# Editing a minibinder against a plant kinase domain

The target is a protein containing a serine-threonine/tyrosine kinase catalytic domain, from the rice tribe, Oryzeae. The starting design is a helical minibinder of 77 residues, and the model cannot settle on where it sits against the target.

Target sequence: MKGHLTAKADVFAFGVVTLETVAGRLNTDNSLEESKIYLLEWVWSLYEKKQVLGIVDPRLKAFNPKEAMRVIHVALLCTQGSPHQ

Starting design: MSEEELEKISRQLFDFLIRIINKNGDEEYKEPLKEIIARYEEAKDKKELKEVEKEFLEFYKKYAKPLIKDLKEKLNQ

All structures and outcomes here come from computation, and none has been measured. Each mutant is compared with the baseline, the best design up to that point. Edits are always in the binder, and target residues are labelled as such.

## Y60M

Y60, in helix 3, has no known partners because the baseline lacks a reliable pose. How does methionine here change binding?

Prediction: It erodes binding.

The pose stays unresolved, so contacts cannot explain the cost of losing the ring and hydroxyl.

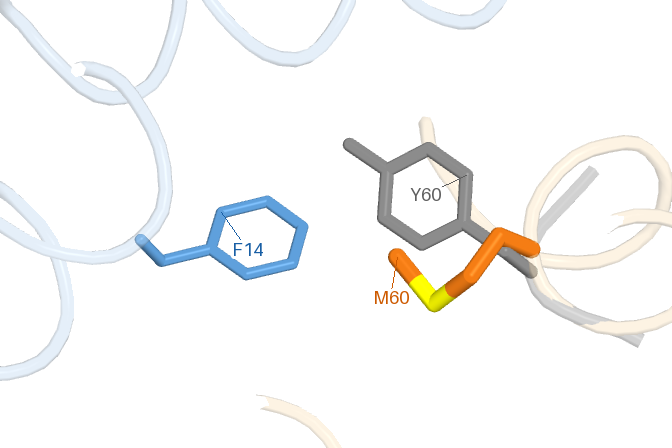
Y60M near target F14, with the old binder overlaid on the new pose; the old side chain is gray, the new one orange and target residues blue. Each close-up shows one of several predicted models, with close polar atoms joined by dashes; the text goes by what most predictions agree on, which may be fewer bonds.

## R19K

R19, in helix 1, also has no assignable contacts. With lysine, is the binder better, worse or equivalent?

Prediction: A worse binder.

There is still no dependable pose. Both residues are positive, so arginine's reach or hydrogen bonding may matter.

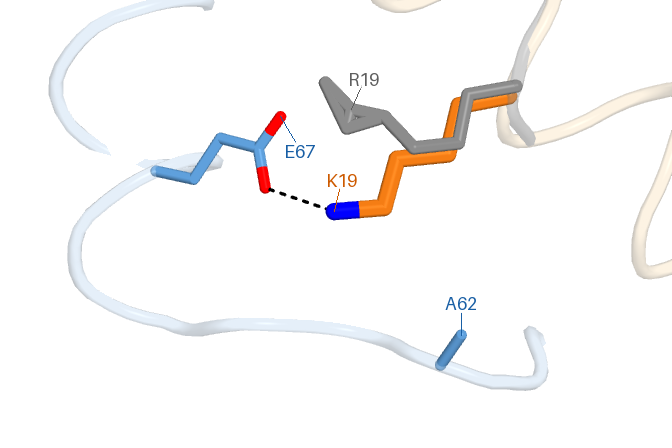
R19K with target A62 and E67.

## N24Y

N24 is a small polar residue late in helix 1, its partners unknown. Does a tyrosine mutant retain less affinity than the baseline?

Prediction: Yes, it retains less.

The placement remains uncertain, leaving no structural explanation.

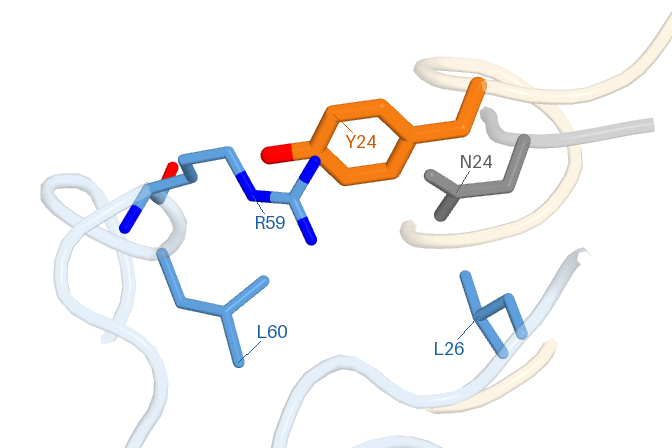
N24Y near target L26, R59 and L60, with the old binder overlaid on the new pose.

## L57Y

L57, in helix 3, likewise has no established partners. What does tyrosine do to binding?

Prediction: Decline.

The ring may be too bulky, but without a trustworthy pose that is a guess.

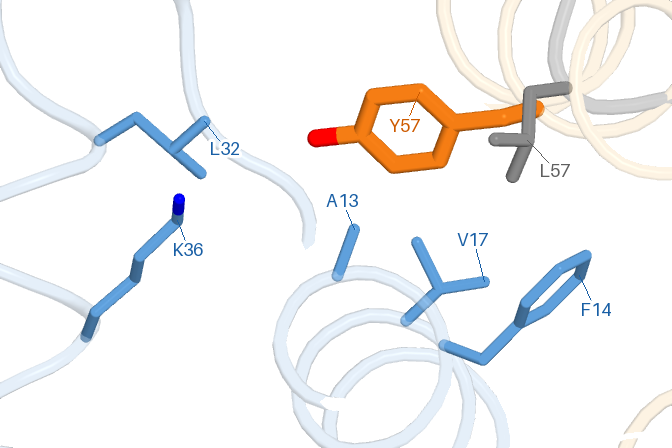
L57Y with target A13, F14, V17, L32 and K36.

## S10N

S10 sits in helix 1 of the still unplaced binder. Would asparagine bind better or worse?

Prediction: Better than the baseline.

A defined pose appears. N10 rests against target D10 and V11 and hydrogen bonds to the backbone of the latter. The amide probably reaches a partner that serine cannot. S10N is carried forward.

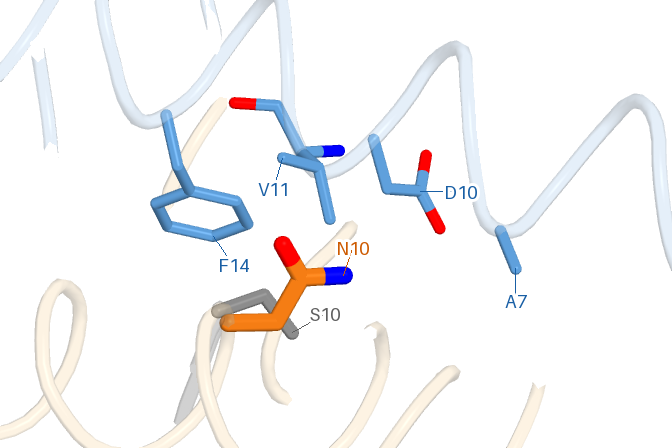
S10N with target A7, D10, V11 and F14.

## L6A

L6, in helix 1, lies against target A7, K8 and V11. How does trimming it to alanine change binding?

Prediction: It boosts binding greatly.

A6 keeps target A7 and K8, and the binder shifts. Binder E3 now meets target T6 and hydrogen bonds to the backbone of target A7, which binder E7 also touches. Contacts with target T18, G24 and L26 are lost elsewhere. Leucine may have been propping this end of the helix away from the target. L6A joins the baseline.

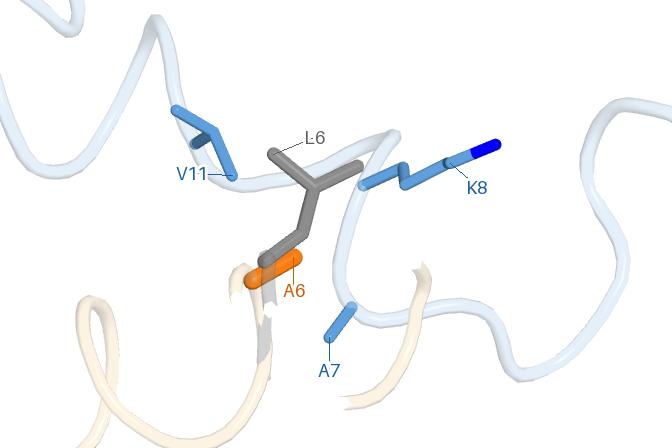
L6A with target A7, K8 and V11.

## S2W/E7M/D26F

Loop residues S2 and D26 graze the target, the first at K8 and the second at L26 and N27. E7, in helix 1, contacts target A7. With all three hydrophobic, is the binder better, worse or equivalent?

Prediction: A much worse binder.

The model can no longer place it reliably. Greasy side chains may suit these edge positions poorly, though no one edit can be blamed.

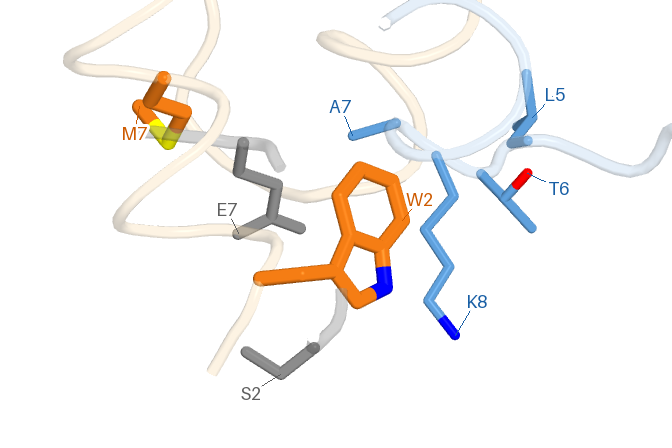
S2W and E7M overlaid on the earlier pose, with target L5, T6, A7 and K8.

## I9A/K54R/I68H

I9, in helix 1, packs against target V74. K54, in helix 3, touches target L5 and forms a salt bridge with target D10. Loop residue I68 brushes target E20. Does this mutant retain less affinity?

Prediction: No, it holds more.

R54 keeps the salt bridge, A9 only skims target V74 and C78, and H68 has no lasting partner. Binder L13 gains target T18 and binder K50 gains target T6, while binder I21 loses target L26. Less bulk at position 9 may help the helix settle, but the credit cannot be divided. All three edits are kept.

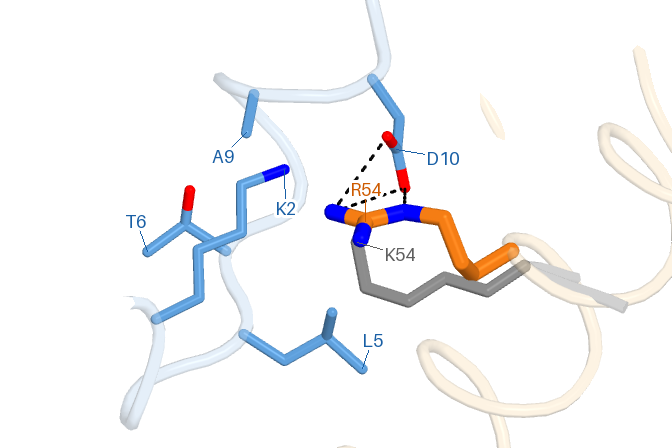
K54R with target K2, L5, T6, A9 and D10.

## L17H/F56M/K74E

L17, in helix 1, covers target F14, V17, T18 and T21. F56, in helix 3, leans on target F14, while K74, in helix 4, has no stable target contact. What is the effect on binding, in brief?

Prediction: Steep decline.

H17 hydrogen bonds to target T18 but loses T21. M56 still meets target F14, and E74 stays clear. The binder moves, and its E3 loses the backbone hydrogen bond to target A7, which may account for part of the drop.

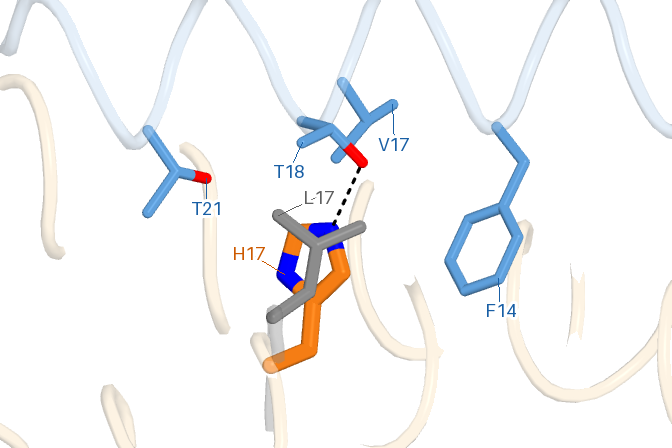
L17H with target F14, V17, T18 and T21.

## A9S

A9 makes only glancing contact with target V74 and C78. Would serine bind better or worse?

Prediction: Neither; about the same.

S9 is just as lightly engaged, so the hydroxyl seems to add little. Alanine stays.

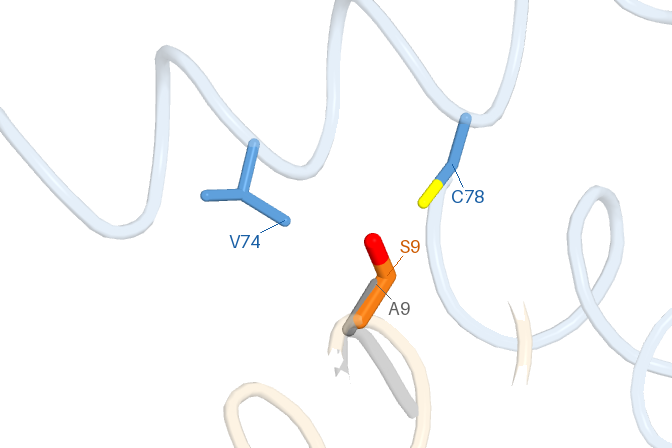
A9S with target V74 and C78.

## F14D

Binder F14, in helix 1, packs against the target's own F14. How does aspartate change binding?

Prediction: It erodes binding severely.

The pose becomes uncertain. This single edit swaps an aromatic contact for a charge beside a hydrophobic ring, a likely mismatch, and may also disturb the binder's fold.

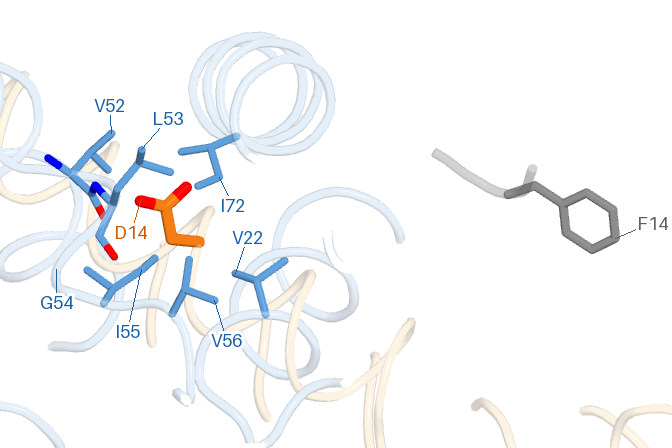
F14D overlaid on the earlier pose, with target V22, V52, L53, G54, I55, V56 and I72.

## E3H/K50T/K74Q

E3, in helix 1, lies along target T6, A7 and K8, hydrogen bonding to the backbone of the last two. K50, in helix 3, touches target L5 and T6, and K74 has no steady partner. Better, worse or equivalent?

Prediction: A far worse binder.

H3 disengages, T50 just grazes target D10, and Q74 remains free. The pose shifts, and binder N10 loses its hydrogen bond to the backbone of target A7. Losing these backbone anchors is a plausible cause, though the edits are not separated.

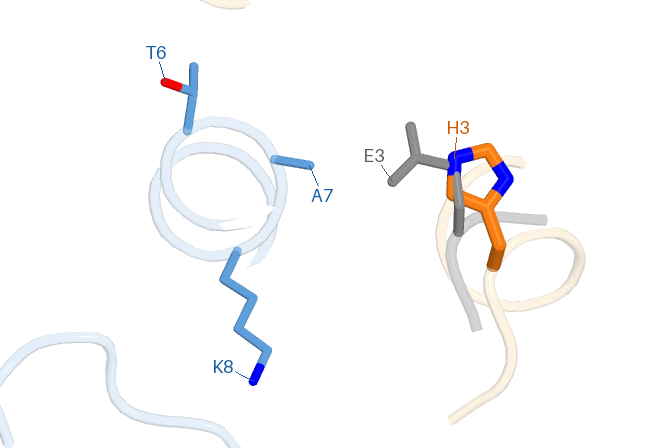
E3H with target T6, A7 and K8.

## K50R

K50 rests on target L5 and T6. Does an arginine mutant retain less affinity?

Prediction: No, it retains about the same.

R50 makes no persistent contact, suggesting that lysine's packing is dispensable here. Binder H68 gains target L26 as binder I20 loses target T21. The baseline keeps lysine.

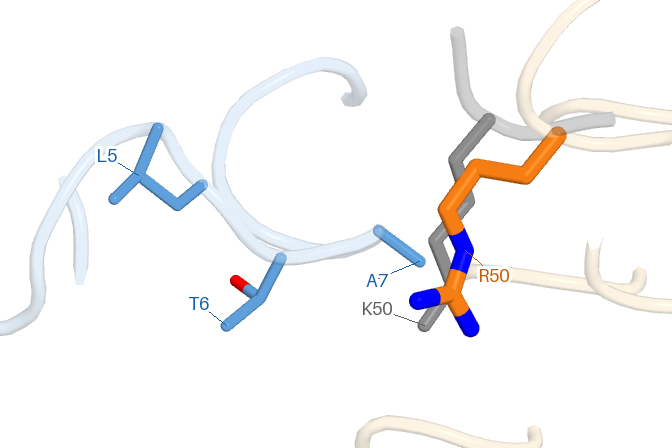
K50R with target L5, T6 and A7.

## L13A/K23E/L57R

In helix 1, L13 nestles among target F14, T18, V71 and V74, and K23 touches target A62. L57 lies on target D10, A13 and F14. What is the consequence for binding?

Prediction: Sharp decline.

No reliable pose survives. Shrinking one leucine and charging the other probably undermines the hydrophobic center, although the charge reversal at position 23 could contribute.

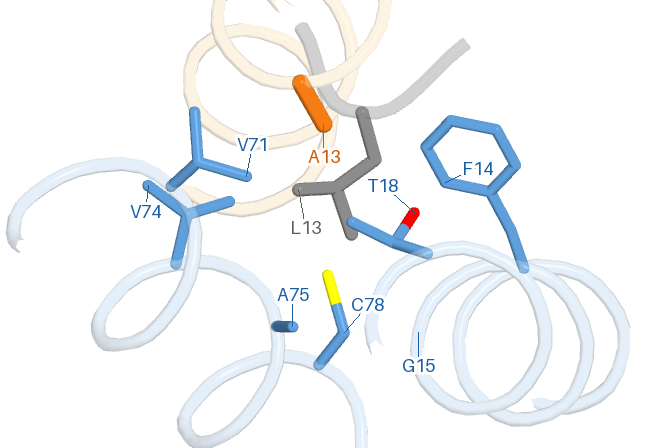
L13A with target F14, G15, T18, V71, V74, A75 and C78.

## F16M/L17Y/L57K

F16, in helix 1, contacts target T18, V22, E67 and V71. L17 covers target F14, V17, T18 and T21, and L57 meets target D10, A13 and F14. Would this mutant bind better or worse?

Prediction: Far worse than the baseline.

The binder's placement dissolves. Three central positions change together, so the cause is ambiguous, but every replacement of L57 so far has come in a losing mutant.

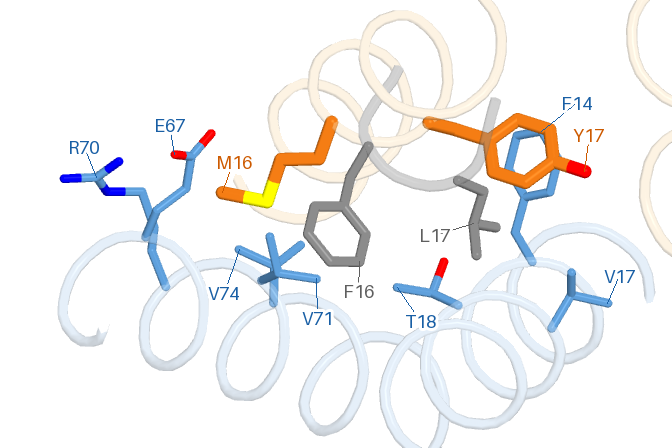
F16M and L17Y with target F14, V17, T18, E67, R70, V71 and V74.

## E3D/L17H/K50F

E3 grips the backbone of target A7 and K8, L17 spans target F14, V17, T18 and T21, and K50 touches target L5 and T6. How do these edits change binding?

Prediction: They erode it.

D3 loses the hydrogen bonds, perhaps because it is too short. H17 bonds to target T18 and touches V17 but gives up F14 and T21. F50 settles on target T6 and A7. Any of these could contribute.

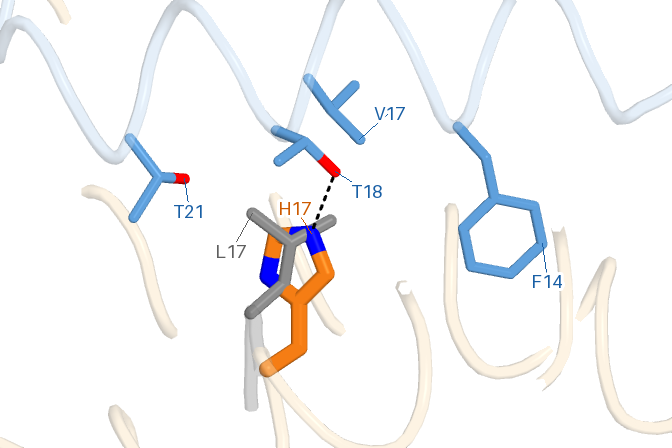
L17H with target F14, V17, T18 and T21.

## A64N

A64, in helix 3, is only just in reach of target L26. Is asparagine better, worse or equivalent?

Prediction: Roughly equivalent.

N64 finds no regular partner, and contacts with target V11 and T21 slip elsewhere at no evident cost. The position looks peripheral, and alanine stays.

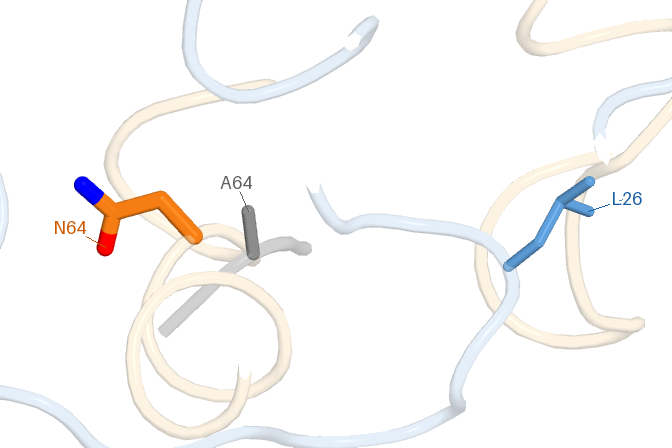
A64N with target L26.

## L17Q/I21M/K50R

L17 packs across target F14, V17, T18 and T21. I21, further along helix 1, brushes target T21, and K50 touches target L5 and T6. Does this mutant retain less affinity?

Prediction: No, it holds more.

Q17 packs against target V17, T18 and T21 and hydrogen bonds to both threonines. M21 now lies against target T21, and R50 bonds to the backbone of target L5. As the pose shifts, binder H68 picks up target E20 and binder K65 picks up target L26.

A flexible amide may suit the threonine hydroxyls better than leucine or a rigid ring does. K50R alone changed little, which points toward the other edits or the combination. All three are kept.

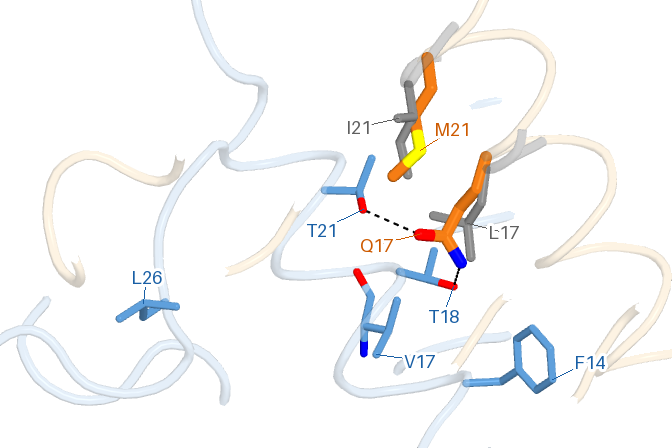
L17Q and I21M with target F14, V17, T18, T21 and L26.

## What the target wants

The best design carries L6A/I9A/S10N/L17Q/I21M/K50R/K54R/I68H. Its modelled interface is confident, and it is predicted to bind far better than the start.

Final design: MSEEEAEKANRQLFDFQIRIMNKNGDEEYKEPLKEIIARYEEAKDKKELREVEREFLEFYKKYAKPLHKDLKEKLNQ

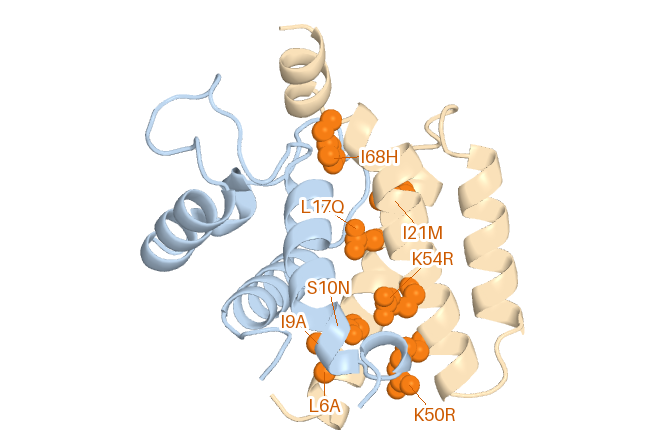
The final complex, with the target pale blue, the binder pale orange and side chains that differ from the start as orange spheres.

The predictions favor a hydrophobic center built from helices 1 and 3. Binder F14, L13, F56 and L57 gather around target F14, while binder L13 and F16 cover target V71. The clearest evidence is for keeping binder F14 and L57, since single edits to each fare worse.

Around that center, they favor polar side chains with the right reach. Binder E3 and N10 bond to the backbone around target A7, and binder Q17 pairs with target T18 and T21, supported by binder M21. Binder R54 and R19 form salt bridges with target D10 and E67, and binder Y60 bonds to target E20. Position 6 does best small, position 9 accepts alanine or serine, and positions 50 and 64 show some tolerance.

The predictions argue against leucine at position 6, aspartate at 14, lysine at 19, tyrosine at 24 or 57, and methionine at 60. With less certainty, because the edits came in groups, they also discourage replacing E3, shrinking L13, charging position 57, putting a ring at 17 or making positions 2, 7 and 26 hydrophobic.